# Fitting a nanobody to an Acinetobacter DUF3347 protein

How do you cover a surface that is both greasy and acidic? That was the problem posed by this largely helical site on a DUF3347 domain-containing protein from Acinetobacter. Its hydrocarbon side chains lay beside carboxylates, which are costly to bury without polar partners.

The target: MKKLICVLALGLCSVSSFAAESALKAHSQQELEQKLEQSTQKHDAEMQAFLNSIDPKATQFTSQQSQHFCKITQGLINDMYAVLDQNRELLVEEDRKVTKQEFITQAVYEAPDYQSLQKMGVNCKLK

The starting nanobody: DVQLQASGGGSVQAGGSLRLSCVASQNIEKFIEIGWYRQVPGSQRERVALIFRNNRLAAGSVEGRFTISRDNAKNSIYLQMNNLKPEDSAVYYCRAAGVFFYWGQGTQVTVSS

Numbering runs sequentially along each chain, without an antibody scheme. All structures and binding effects were model predictions, and experiments might tell a different story.

At the outset, the nanobody's CDR2 loop lay against target Leu36, Met80 and Asp95, with CDR3 near Met47, Phe69 and Asp113. Each candidate carried mutations in the nanobody and was compared with the parent, the best design so far.

## 1. F31R/F52Y

With F31R/F52Y, predicted binding was far weaker. Phe31 in CDR1 had rested on target Pro112, and Phe52 in CDR2 on Leu36, Met80, Leu84 and Phe103. A charge or hydroxyl might have suited those nonpolar neighbours poorly, but no reliable pose emerged to test that idea.

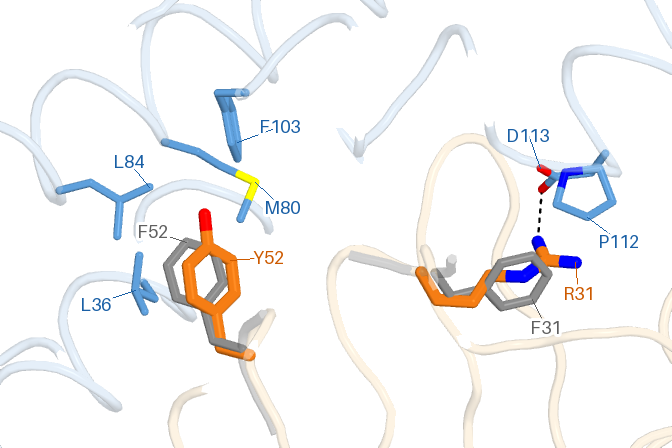
F31R/F52Y near target Pro112, Leu36, Met80 and Phe103, with old side chains gray, new ones orange and target residues blue. These views use one predicted model apiece and draw its polar contacts as dashes; only those that persist from model to model count as bonds in the text.

## 2. K30G/F100L

Predicted affinity rose with K30G/F100L, which became the parent. In CDR1, Gly30 gave up lysine's salt bridge to target Glu110. In CDR3, Leu100 lost contact with target Phe69 but kept Met47, Leu51, Leu117 and a backbone hydrogen bond to Asp113. Leucine may have fitted that greasy patch more comfortably, though neither mutation was tested alone.

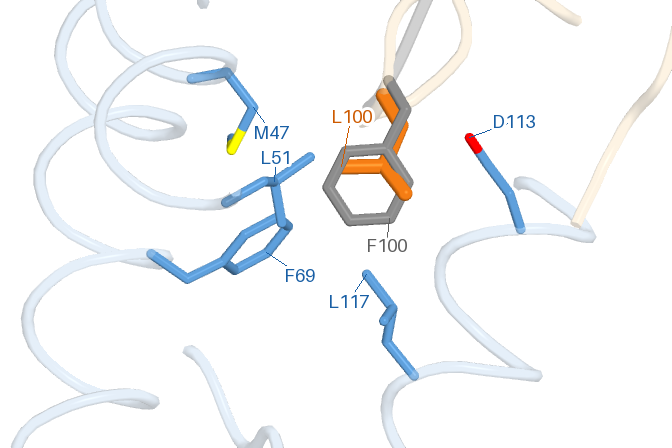
F100L among target Met47, Leu51, Phe69 and Leu117.

## 3. R56W/V99A

R56W/V99A was a much poorer predicted binder. In CDR2, Trp56 reached target Leu84 and Leu91, where arginine had made no lasting contact. In CDR3, Ala99 kept its backbone bond to target Asp113 but lost valine's packing on Phe69 and Val108. Either that loss or the accommodation of a bulky indole could have been responsible.

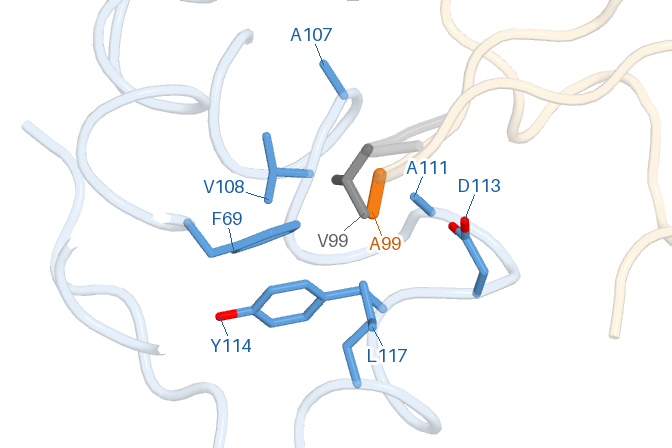
V99A beside target Phe69, Val108, Asp113 and Tyr114.

## 4. N55Y/A58K

N55Y/A58K, both in CDR2, impaired predicted binding. Asn55 had hydrogen-bonded to target Asp95 and the backbone of Val92, whereas tyrosine only packed, against Leu84, Leu91 and Phe103. Lys58, like the alanine before it, hardly met the target. The added packing perhaps failed to repay the lost polar bonds.

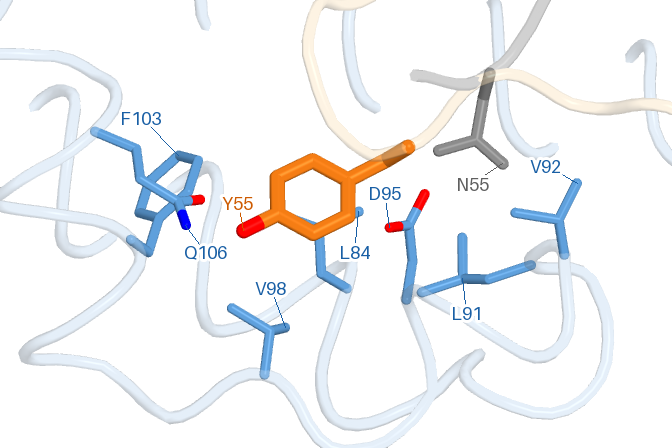
N55Y near target Leu84, Leu91, Val92, Asp95 and Phe103.

## 5. L50Y/L100I

Predicted affinity fell with L50Y/L100I. Tyr50 in CDR2 hydrogen-bonded to target Glu33 but lost leucine's packing on Glu37. Ile100 exchanged target Met47 and Leu117 for Phe69. The nanobody's own Glu33 also lost its bond to target Thr40 and approached Glu37, a plausible source of repulsion.

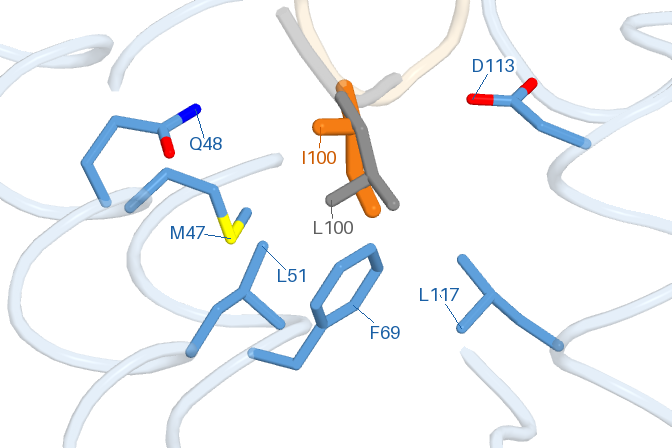
L100I among target Met47, Leu51, Phe69 and Leu117.

## 6. N54I/L57H

N54I/L57H was a better predicted binder and took over as parent. Asn54 had sat against target Glu94 and Asp95, while isoleucine settled among Leu36, Met80, Leu84 and Phe103. His57 touched target Val92 in place of leucine's contact with Glu33. Burying hydrocarbon in that nonpolar cluster may have helped, although both CDR2 mutations arrived together.

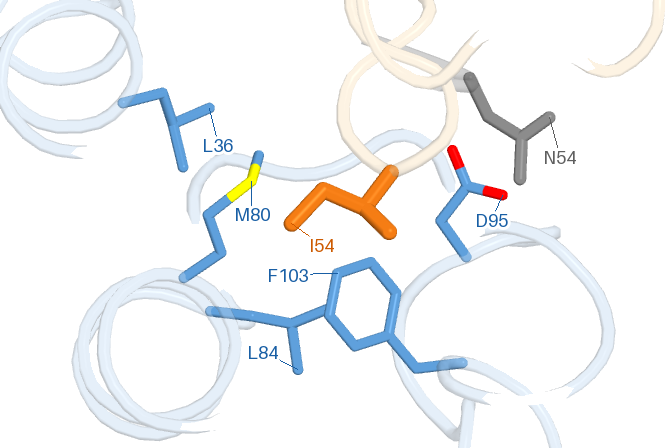
N54I with target Leu36, Met80, Leu84 and Phe103, the old binder laid onto the new pose.

## 7. F52N/A59D

F52N/A59D was far less likely to bind, by the model. Phe52 had packed on target Glu33, Leu36, Glu37 and Met80, and asparagine offered only a hydrogen bond to Glu33. Asp59, replacing a peripheral CDR2 alanine, brought negative charge near that same glutamate. Lost packing and repulsion were both likely costs.

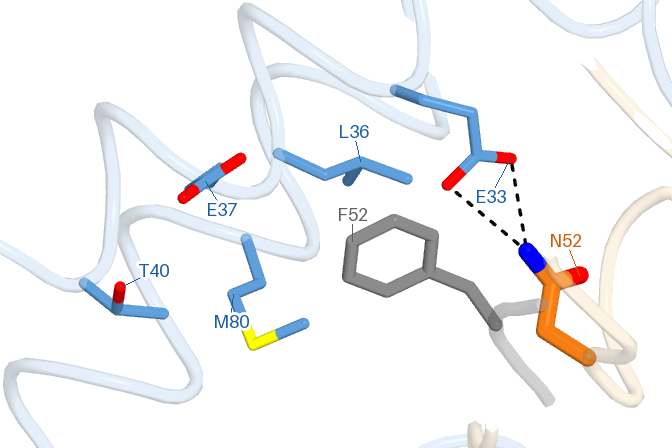
F52N beside target Glu33, Leu36, Glu37 and Met80.

## 8. F31L/L100P

Predicted affinity dropped sharply with F31L/L100P, and the model could not place the nanobody with confidence. Phe31 had only grazed the target in this parent, while Leu100 had packed on Met47 and Leu117 and made a backbone bond to Asp113. Proline lacks an amide hydrogen and restricts the backbone, so it may have disrupted that arrangement.

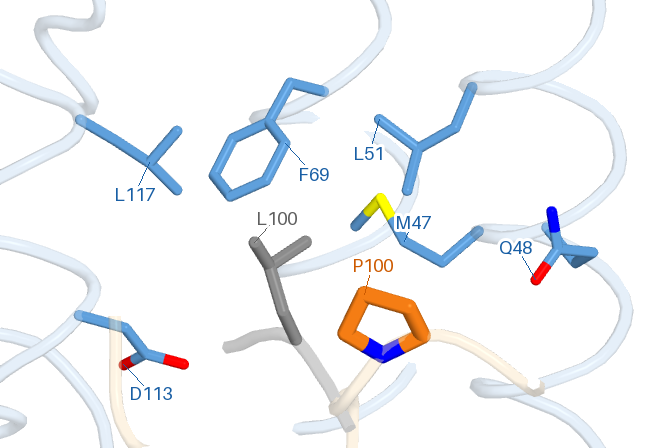
L100P near target Met47, Asp113 and Leu117, the variant laid onto the earlier design's pose.

## 9. N27F/L100Y

For N27F/L100Y, predicted binding was much weaker, again without a dependable pose. Asn27 in CDR1 had merely brushed target Pro112. At position 100, phenylalanine had been accommodated earlier, so tyrosine's hydroxyl was one suspect among the greasy target residues. The new ring at position 27 was another.

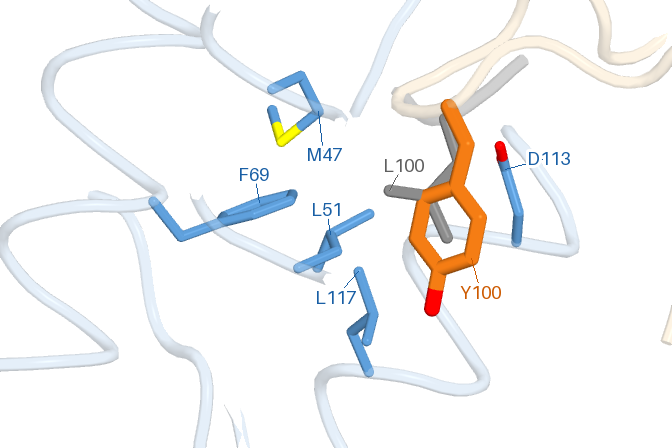
L100Y near target Met47, Leu51, Phe69 and Leu117.

## 10. L100I/Y102Q

L100I/Y102Q was predicted to impair binding severely. Ile100 kept the backbone bond but traded target Met47 for Leu51. Further along CDR3, Tyr102 had both packed on and hydrogen-bonded to target Asp113, and glutamine sustained neither interaction. A flexible amide seemed a poor substitute for a ring holding its hydroxyl in place.

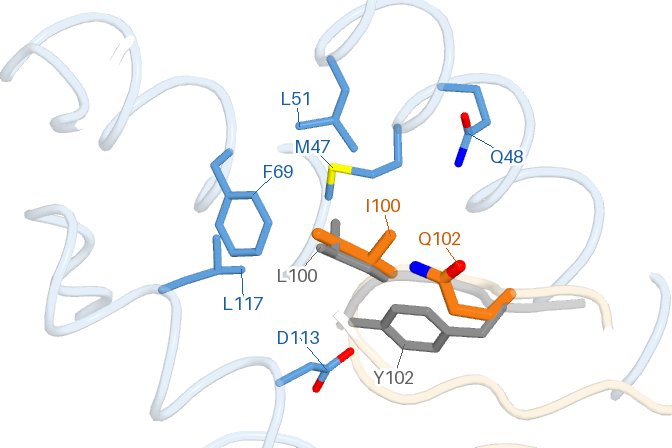
L100I/Y102Q with target Met47, Leu51, Asp113 and Leu117.

## 11. I54V/N55K

Predicted affinity fell steeply with I54V/N55K. Val54 left the hydrophobic cluster that isoleucine had occupied and only skimmed target Asp95. Lys55 lost asparagine's hydrogen bond to target Gln29 and its packing on Leu32 and Leu91. Much of CDR2 had apparently disengaged, for which either mutation could have been to blame.

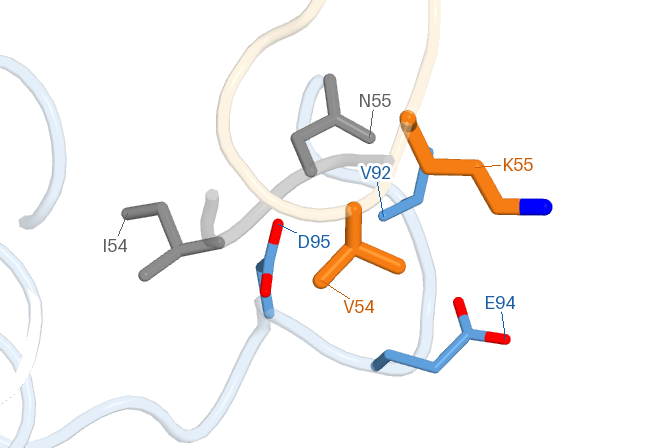
I54V/N55K near target Val92, Glu94 and Asp95, the old binder laid onto the new pose.

## 12. L50Q/G98P

L50Q/G98P made a far poorer predicted binder. Gln50 largely withdrew from target Glu33 and Glu37, where leucine had packed, and the nanobody's framework Tyr37 also lost hold of Glu37. Pro98 gained packing on target Asp113, which glycine had scarcely reached, but it may have constrained CDR3 unfavorably.

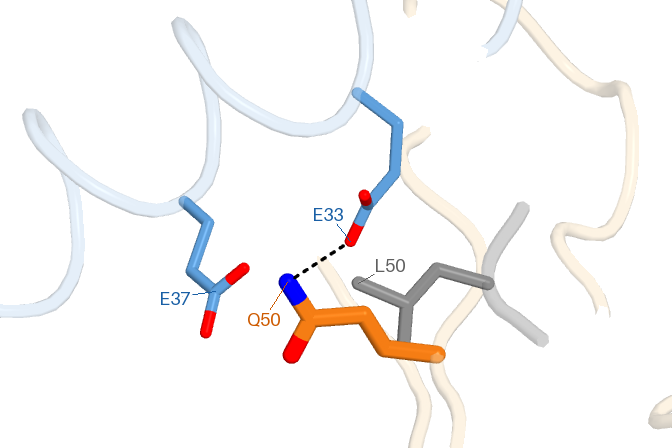
L50Q beside target Glu33 and Glu37.

## 13. R56A/H57L

Predicted binding was stronger with R56A/H57L, and this candidate became the parent. Ala56 surrendered a salt bridge to target Asp95, while the restored Leu57 left Val92 to pack on Gln29, Leu32 and Glu33.

The pose shifted. The nanobody's Phe52 now occupied the hydrophobic cluster, its Ile54 lay against target Val92, Glu94 and Asp95, and its framework Arg47 bonded to target Thr40. The gain may have come from this overall reseating.

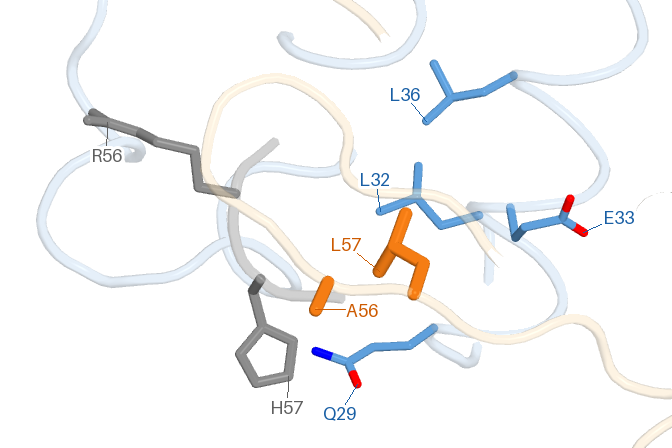
R56A/H57L with target Gln29, Leu32, Glu33 and Leu36, the old binder laid onto the new pose.

## 14. R53F/V99Y

By the model, R53F/V99Y was much less likely to bind, and its placement was unresolved. Arg53 in CDR2 had formed a salt bridge with target Asp95 and a hydrogen bond with Gln106, neither of which a phenyl ring could supply. Tyrosine may also have been too large for valine's place among target Phe69, Val108 and Tyr114.

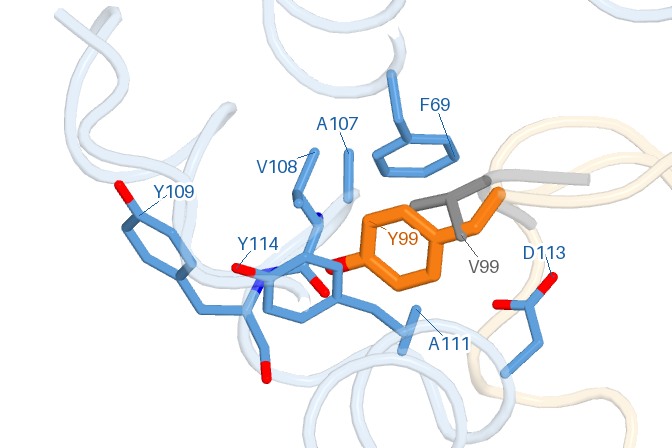
V99Y near target Phe69, Val108 and Tyr114, the variant laid onto the earlier design's pose.

## 15. E33M/R53K

E33M/R53K greatly lowered predicted affinity. In CDR1, Met33 lost glutamate's hydrogen bond to target Thr40 and its packing on Met80, touching Glu37 instead. Lys53 kept the positive charge but paired with target Glu110 rather than Asp95, and the pose moved. Charge alone did not seem enough to preserve the polar network.

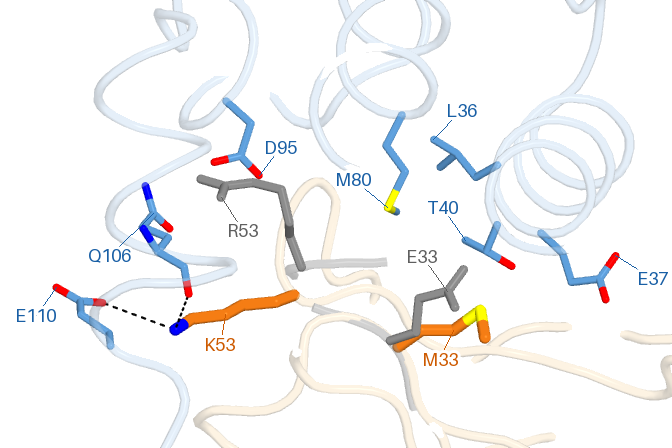
E33M/R53K with target Glu37, Thr40, Asp95, Gln106 and Glu110.

## 16. L57H/V99I

With L57H/V99I, predicted binding was far weaker. His57 abandoned target Gln29, Leu32 and Glu33 for Val92. Ile99 still packed on target Phe69, Val108 and Tyr114, but its backbone bond switched from Asp113 to His43 in a shifted pose. Histidine had belonged to an earlier improvement, so its effect probably depended on its companions.

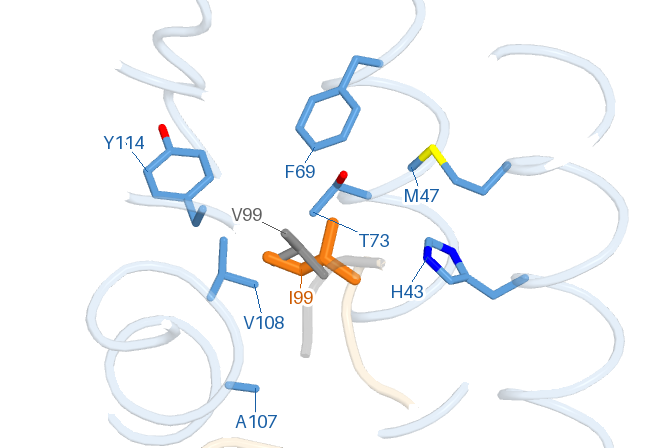
V99I among target His43, Phe69, Val108 and Tyr114.

## 17. I54R/V99S

I54R/V99S left predicted affinity about the same, and the parent stayed. Arg54 lost isoleucine's contact with target Val92 but made a salt bridge to Asp95. Ser99 gave up packing on target Phe69 and Val108, kept the backbone bond to Asp113 and added a side-chain bond to it. The polar gains may have offset the lost packing.

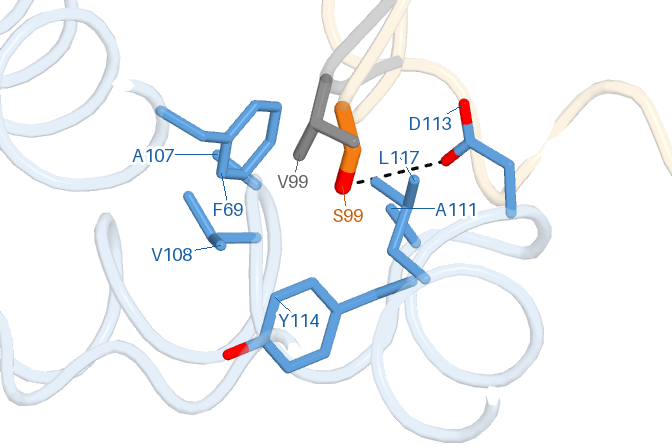
V99S beside target Phe69, Val108, Asp113 and Tyr114.

## What the target wanted

The best design was candidate 13, carrying K30G/N54I/R56A/F100L relative to the start, with position 57 back to leucine. It was a far better predicted binder than the starting nanobody, and its interface was modelled with confidence.

Its sequence: DVQLQASGGGSVQAGGSLRLSCVASQNIEGFIEIGWYRQVPGSQRERVALIFRINALAAGSVEGRFTISRDNAKNSIYLQMNNLKPEDSAVYYCRAAGVLFYWGQGTQVTVSS

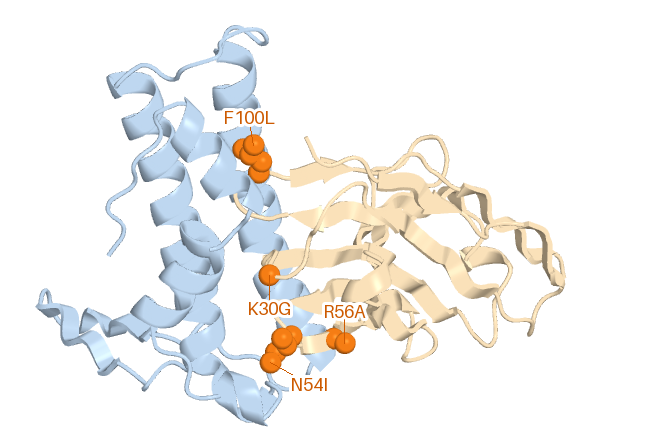
The whole final complex, with the target pale blue, the nanobody pale orange and side chains that differ from the start as orange spheres.

Because mutations came in pairs, the preferences at single positions remained inferences. The predictions favored hydrophobic side chains over the target's greasy patches: the nanobody's Ile32 and Phe52 on the cluster around Met80 and Phe103, its Leu50 and Leu57 along the helix bearing Leu32 and Leu36, and its Leu100 on Met47, Leu51 and Leu117.

Around that packing, they favored precisely placed polar groups. The nanobody's Arg53 and Asn55 met target Asp95, its Arg47 and Arg95 paired with target Glu33 and Asp44, and its Glu33 bonded to target Thr40. Target Asp113 was held by the nanobody's Tyr102 and the backbone at positions 99 and 100. There was some latitude at 54 and 99, where arginine and serine together roughly matched isoleucine and valine.

On the nanobody, the predictions argued against polar replacements at 50 and 52, proline at 98 or 100, tyrosine at 99 or 100, isoleucine at 100, and added acid near target Glu33. They favored packing the greasy patches while keeping polar partners for the neighbouring carboxylates.